Student: The target is a response regulator transcription factor from an unclassified Roseateles, possibly just one domain of it. Where does the 94-residue minibinder sit on it?

Target: MTHGASPFTAREGDILDAIAHGLSCREIGAALGISESTVRKHRSNMLAKVGAHNAAGLVVVARLRGWLRQPQGPPGRSSALRA

Starting binder: SPEEIAREHREFLRRLDQALERVLLEGGRLPRESQERLQALLDEIERALDESGRREERLARMPGGEERIEREYRRSTRIVERILDRIEAIFRAA

Predicted complex (target, then binder):
Amino acid sequence: MTHGASPFTAREGDILDAIAHGLSCREIGAALGISESTVRKHRSNMLAKVGAHNAAGLVVVARLRGWLRQPQGPPGRSSALRA
Amino acid sequence: SPEEIAREHREFLRRLDQALERVLLEGGRLPRESQERLQALLDEIERALDESGRREERLARMPGGEERIEREYRRSTRIVERILDRIEAIFRAA
């Protein structure tokens, strides 16, 4: 089975990774240097793109469809995966 | 408190994602019956989250819905965590 291309832009991919790590929209905004309201707009668009309704649903879809890569670097869950 | 809720949310998403990764990376090594049970449990998770999301959307249109949305989130989280318990038990028995 080929992994489908992600429907998310590069910015949306950054936000997706952060959501999967459990960051709030406020924390994501701080990490990416954008406003919390901008993050909320991105999240809303991302949810609509895939038919998900909340962060957990988005994480399920993204993980199962291969849109989340293995964690890399500081914001990742690298310690959990390598332990 | 808001910090407590944020911590619980982070822990829940970490646990959910860890379980999904394990199914994807290790599930194929299990007996066929166990693989079928894992797929059914993943379907249950998706249905539970979809149903909860629809309820949250309806509550968002109601006066005072914010507190009810938090209650719905906690209820759905508990349901998903029980499903994760079953996924983890399958791997423990293997």

Tutor: On a mostly helical surface, where the target's nonpolar A56, V59, V60 and L64 are bordered by E27, R63 and the loop residues G22 and H53. Binder helix 1 lays leucines along the nonpolar stretch, while helix 2 reaches target H53. All structures and binding changes here are computed predictions, not laboratory measurements.

Student: Does the E21→D variant bind less well than the starting design?

Tutor: No, it is predicted to bind about as well. In helix 1, the shorter aspartate keeps glutamate's salt bridge to target R63, and rests against target P71 instead of R63. Either acid seems adequate, and the starting design stays.

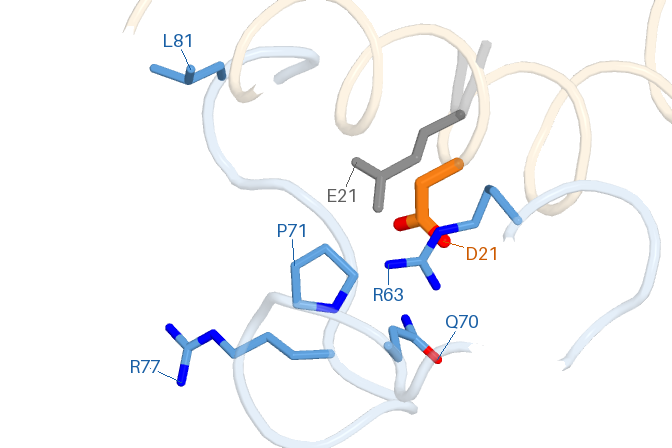
E21→D is shown with the old side chain in gray, the new one in orange, and target residues including R63 and P71 in blue. In every panel, a dashed line is a polar contact in that particular model; the text goes by what most predictions agree on, which may be fewer bonds.

Student: If P2→R were the only difference, would binding remain the same?

Tutor: No, predicted binding increases, making this the best design so far. Neither proline nor arginine, at the start of helix 1, keeps a consistent contact with the target, so the contacts don't explain the gain.

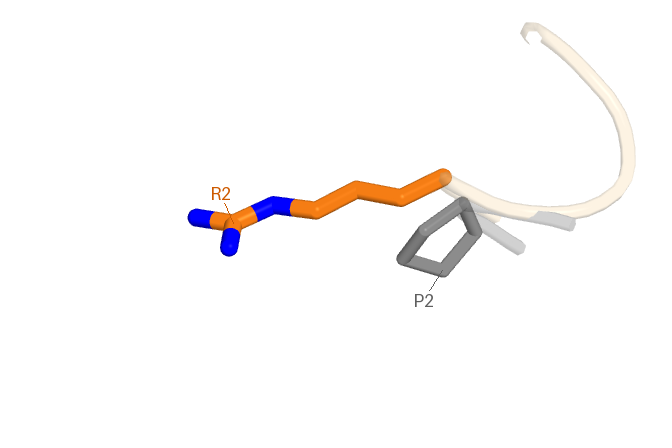
P2→R is shown with the old binder laid onto the new pose and no target residue near enough to draw.

Student: Is the interaction likely to be reinforced by L24→A?

Tutor: No, likely undermined severely. This helix 1 leucine lies against target R63 and L64, and with alanine the binder cannot be placed reliably. A lone methyl group probably falls short of that surface, so leucine stays.

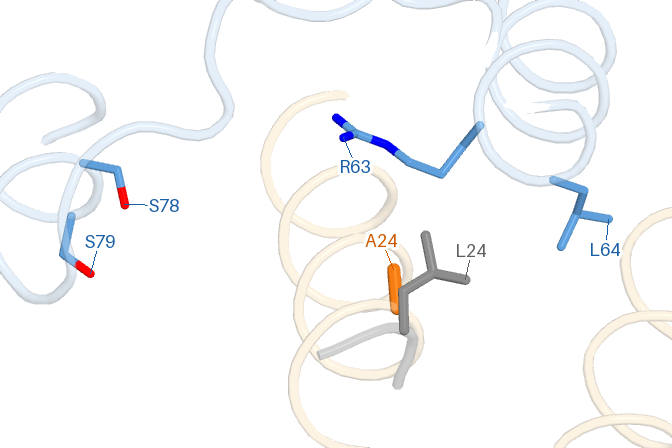
L24→A is shown with target R63, L64, S78 and S79.

Student: What is the expected outcome of G53→Q?

Tutor: Probably much weaker binding. Binder G53, in helix 2, only grazes target H53 and N54, and the glutamine variant has no dependable bound arrangement. Having no side chain may be what lets glycine sit near that loop.

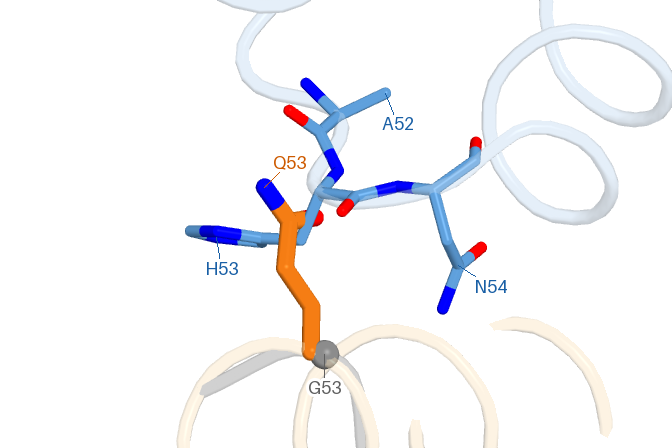
The G53→Q variant is laid onto the earlier design's pose, beside target A52, H53 and N54.

Student: Does the L13→Y variant bind less well than the best design so far?

Tutor: No, it is predicted to bind better, and the edit is kept. Leucine in helix 1 touches target A55 and A56. Tyrosine retains both, extends to target A20, G22 and V59, and hydrogen bonds to the A56 backbone. Its ring and hydroxyl plausibly suit a patch where small side chains leave backbone accessible. Elsewhere, binder R54 gains a hydrogen bond to target H53, while binder L16 and D17 lose their packing against target A56 and V59, respectively.

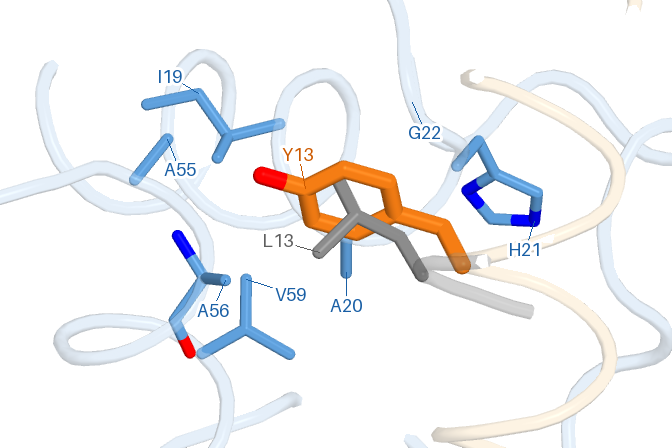
L13→Y is shown among target residues including A20, G22, A55, A56 and V59.

Student: With R14→Q as the only change, would binding remain the same?

Tutor: Yes, predicted binding is about the same, so the edit is not kept. Arginine here in helix 1 has no lasting target contact, and glutamine merely brushes target A20, suggesting a peripheral position.

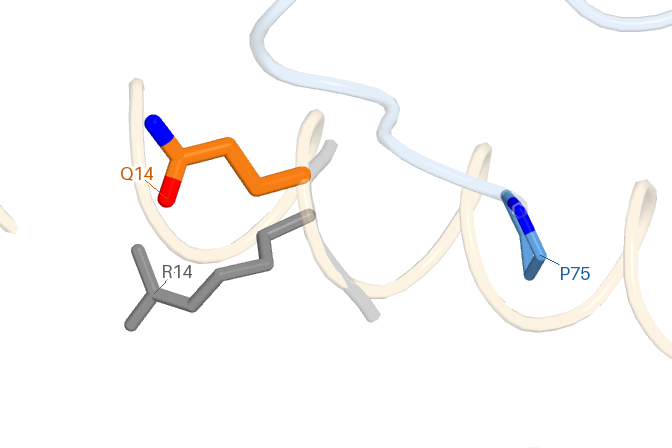
R14→Q is shown with target P75.

Student: Is E21→D likely to reinforce the interaction now that the binder has R2 and Y13?

Tutor: No, it likely leaves it as is. Here glutamate lies against target P71 and Q72 and hydrogen bonds to the Q72 backbone, whereas aspartate forms a salt bridge with target R63. The exchange appears even, and glutamate stays.

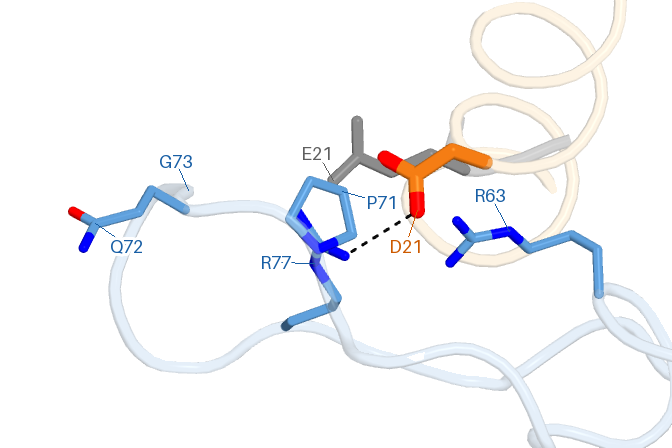
E21→D is shown with target residues including R63, P71 and Q72.

Student: What should we expect from G53→A?

Tutor: Probably greatly diminished binding. Glycine's light touch on target H53 and N54 gives way to an uncertain placement of the binder. Although alanine generally favors helices, even its methyl group may crowd this spot.

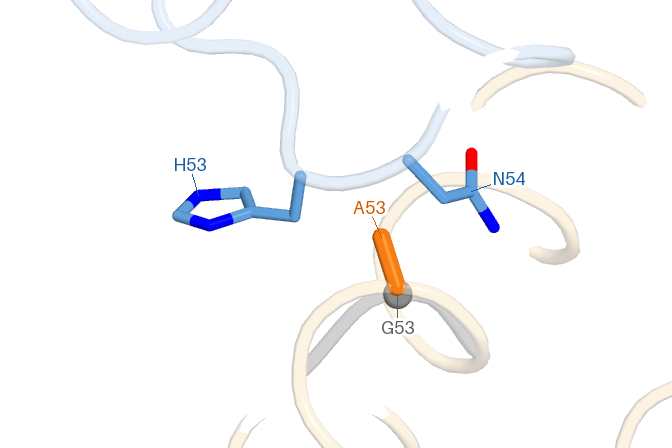
The G53→A variant is laid onto the earlier design's pose, beside target H53 and N54.

Student: Does the D17→N variant bind less well?

Tutor: No, it is predicted to bind better and becomes the best design so far. Aspartate in helix 1 forms a salt bridge with target R63. Asparagine hydrogen bonds to both R63 and the backbone of target A20. An amide can donate as well as accept hydrogen bonds, and linking the two sites may be worth more than the charge.

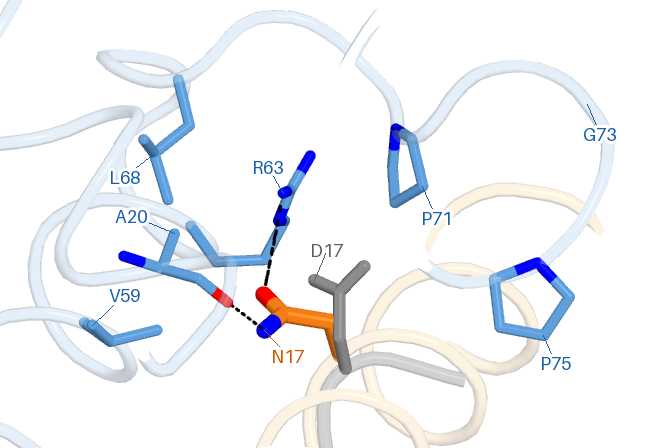
D17→N is shown with target residues including A20, V59 and R63.

Student: If G53→A were the only difference from this new design, would binding stay the same?

Tutor: No, predicted binding decreases. This time alanine settles against target H53, which glycine only skims, and binder L49 gains a backbone hydrogen bond to target N54. However, L49 loses contact with target G57, and binder R54 loses both its packing and its hydrogen bond with target H53. Accommodating the methyl seems to cost neighboring contacts, so glycine stays.

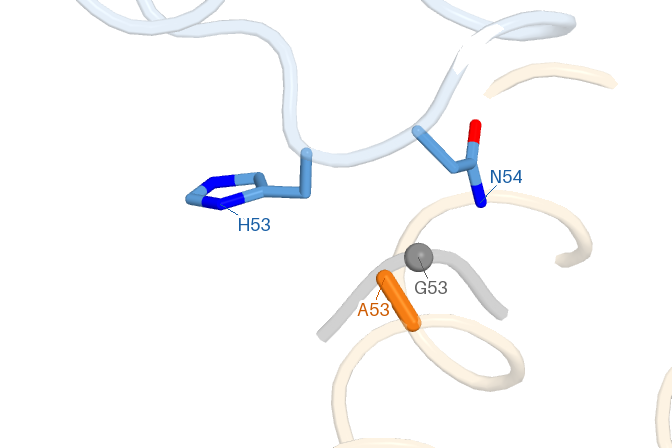
G53→A is shown with target H53 and N54.

Student: Is the interaction likely to be strengthened by E56→K?

Tutor: No, likely weakened a great deal. Either side chain, in helix 2, hardly reaches target N54. The variant even adds contacts, from binder E46, L49 and D50 to target V60, N54 and H53, respectively, so contacts don't account for the loss. Reversing the charge might disturb the local electrostatics.

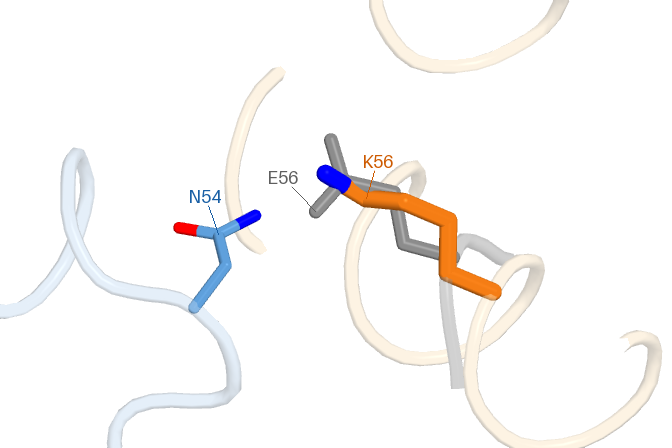
E56→K is shown with target N54.

Student: What is the expected outcome of L20→M?

Tutor: Probably diminished binding. Leucine in helix 1 covers target V60 and R63, while methionine shifts to R63 and L64. Binder L24 loses its hold on those same two residues, though binder D50 gains a hydrogen bond to target H53. The longer, flexible methionine may displace its neighbor while giving up V60.

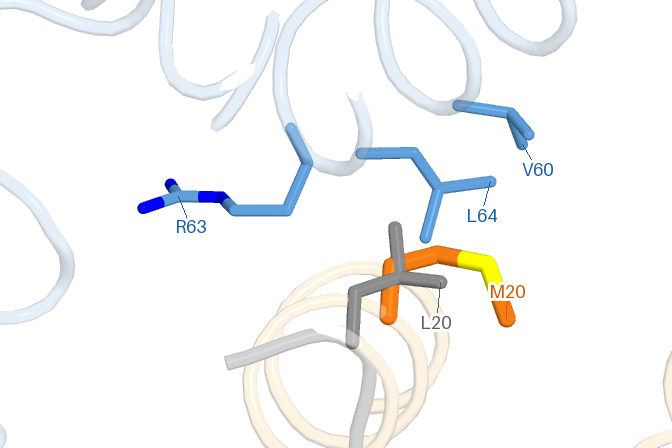
L20→M is shown with target V60, R63 and L64.

Student: Does the E56→Q variant bind less well than the best design so far?

Tutor: Yes, less well in the prediction. Glutamine, like glutamate, only brushes target N54. Binder Y13 picks up target I19 and binder L49 gains a backbone hydrogen bond to N54, but binder R54 loses its hydrogen bond to target H53. With a neutral residue worse and a positive one far worse, the negative charge may matter, even without a visible salt bridge to the target.

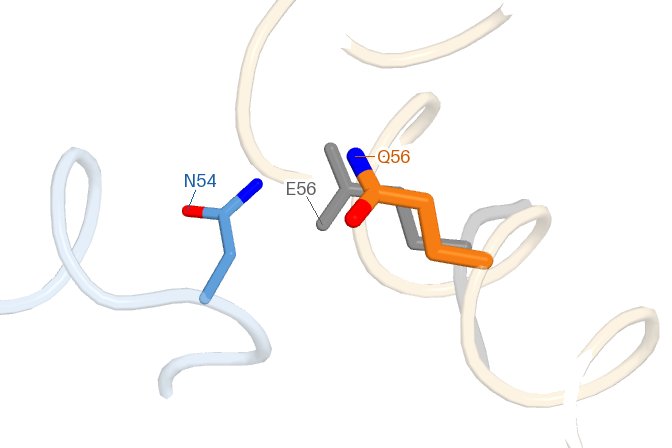
E56→Q is shown with target N54.

Student: Would binding remain the same with Y13→R alone?

Tutor: No, it is expected to fall sharply. Tyrosine spans target A20, G22, A55, A56 and V59 and bonds to the backbone, whereas arginine leaves no trustworthy bound structure. A flexible, charged side chain probably suits this largely nonpolar patch poorly.

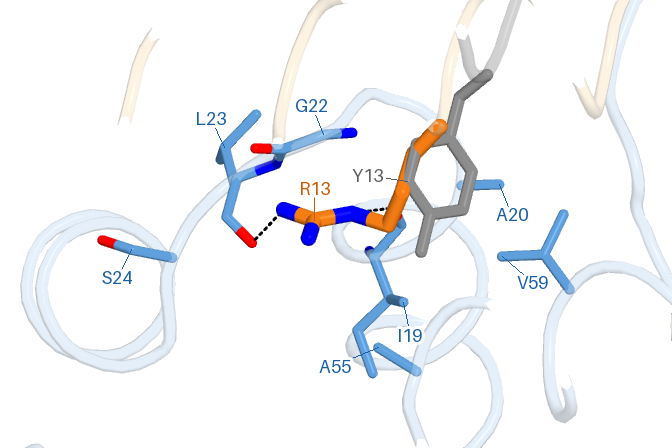
Y13→R is shown with target residues including A20, G22, A55 and V59.

Student: Is D50→H likely to reinforce the interaction?

Tutor: No, it is likely left about as is. Aspartate in helix 2 skims target G51 and H53, while histidine rests against H53. Binder L49 gains a backbone hydrogen bond to target N54 as binder R54 loses its hydrogen bond to target H53. These changes may cancel, and aspartate stays.

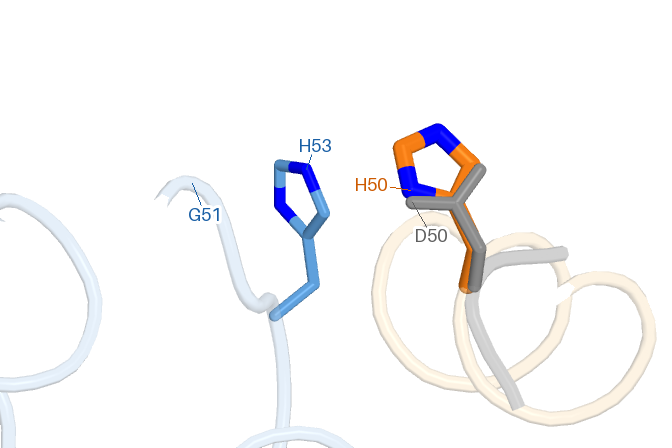
D50→H is shown with target G51 and H53.

Student: What outcome is expected for H9→R?

Tutor: Probably improved binding, and the edit is carried forward. Histidine in helix 1 touches target G22 and hydrogen bonds to its backbone. Arginine does both, and also contacts target S24 and forms a salt bridge with target E27. Its length and positive charge appear to suit this acidic edge. Binder E21 also gains packing against target R63, and binder L49 a backbone hydrogen bond to target N54.

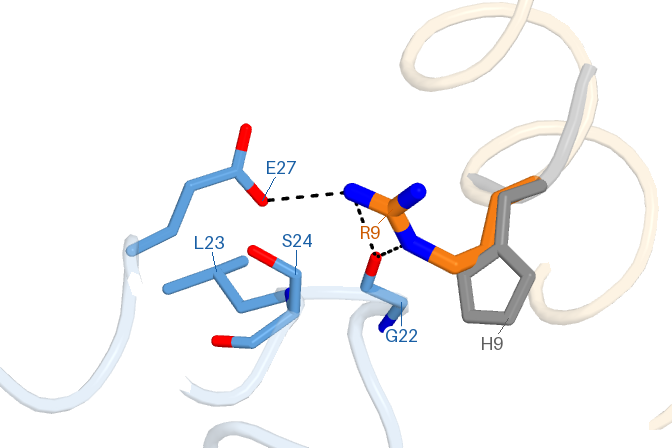
H9→R is shown with target G22, L23, S24 and E27.

Student: Does the Y13→W variant bind less well than that design?

Tutor: Yes, it is predicted to bind far less well. Tryptophan keeps tyrosine's packing partners and adds target I19 and A55, but lacks the hydrogen bond to the target A56 backbone. Binder R9 also stops packing against target G22, although binder E21 and L49 gain contacts with target Q72 and V60, respectively. The missing hydroxyl, the extra bulk or both may outweigh the wider coverage.

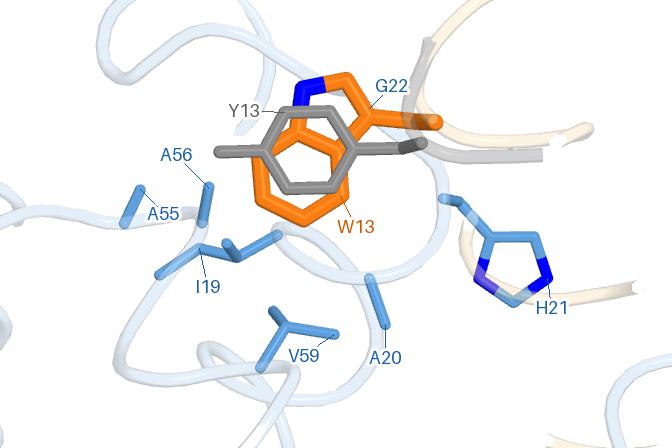
Y13→W is shown with target residues including I19, G22, A55 and A56.

Student: Which design is best overall?

Tutor: The one carrying P2→R/H9→R/L13→Y/D17→N. It is predicted to bind far better than the starting design, with a confidently modelled interface.

Final binder: SREEIARERREFYRRLNQALERVLLEGGRLPRESQERLQALLDEIERALDESGRREERLARMPGGEERIEREYRRSTRIVERILDRIEAIFRAA

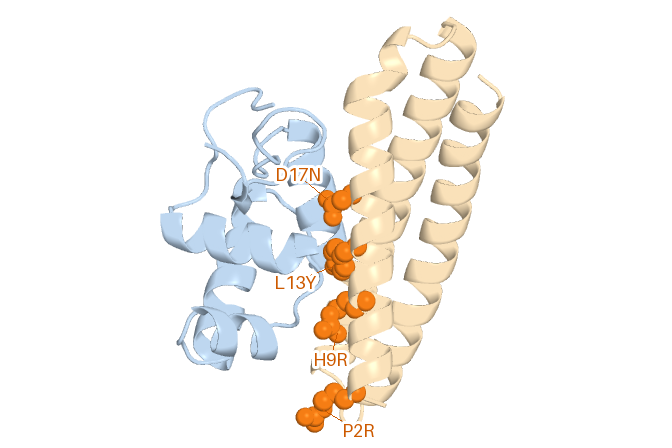
The whole final complex is shown with the target in pale blue, the binder in pale orange, and side chains that differ from the start as orange spheres.

Student: So what does this target want from a binder?

Tutor: On binder helix 1, the predictions favor close packing combined with hydrogen bonds to the target's backbone. Tyrosine at 13 covers the patch around target A56, asparagine at 17 links target A20 and R63, and arginines at 9 and 10 meet target G22 and E27. Leucines at 16, 20 and 24 together cover target V60, R63 and L64. Arginine at 2 is also favored for unclear reasons, despite lying near the like-charged target R26.

On helix 2, they favor L49 against target A56 and G57, with binder R54 and E57 hydrogen bonding to target H53. Glycine at binder position 53 and glutamate at 56 are preferred even though they scarcely touch the target.

The predictions tolerate glutamine at binder position 14, aspartate at 21 and histidine at 50. They argue against adding a side chain at 53, removing the negative charge at 56, shrinking the leucine at 24, using methionine at 20, or putting arginine or tryptophan at 13.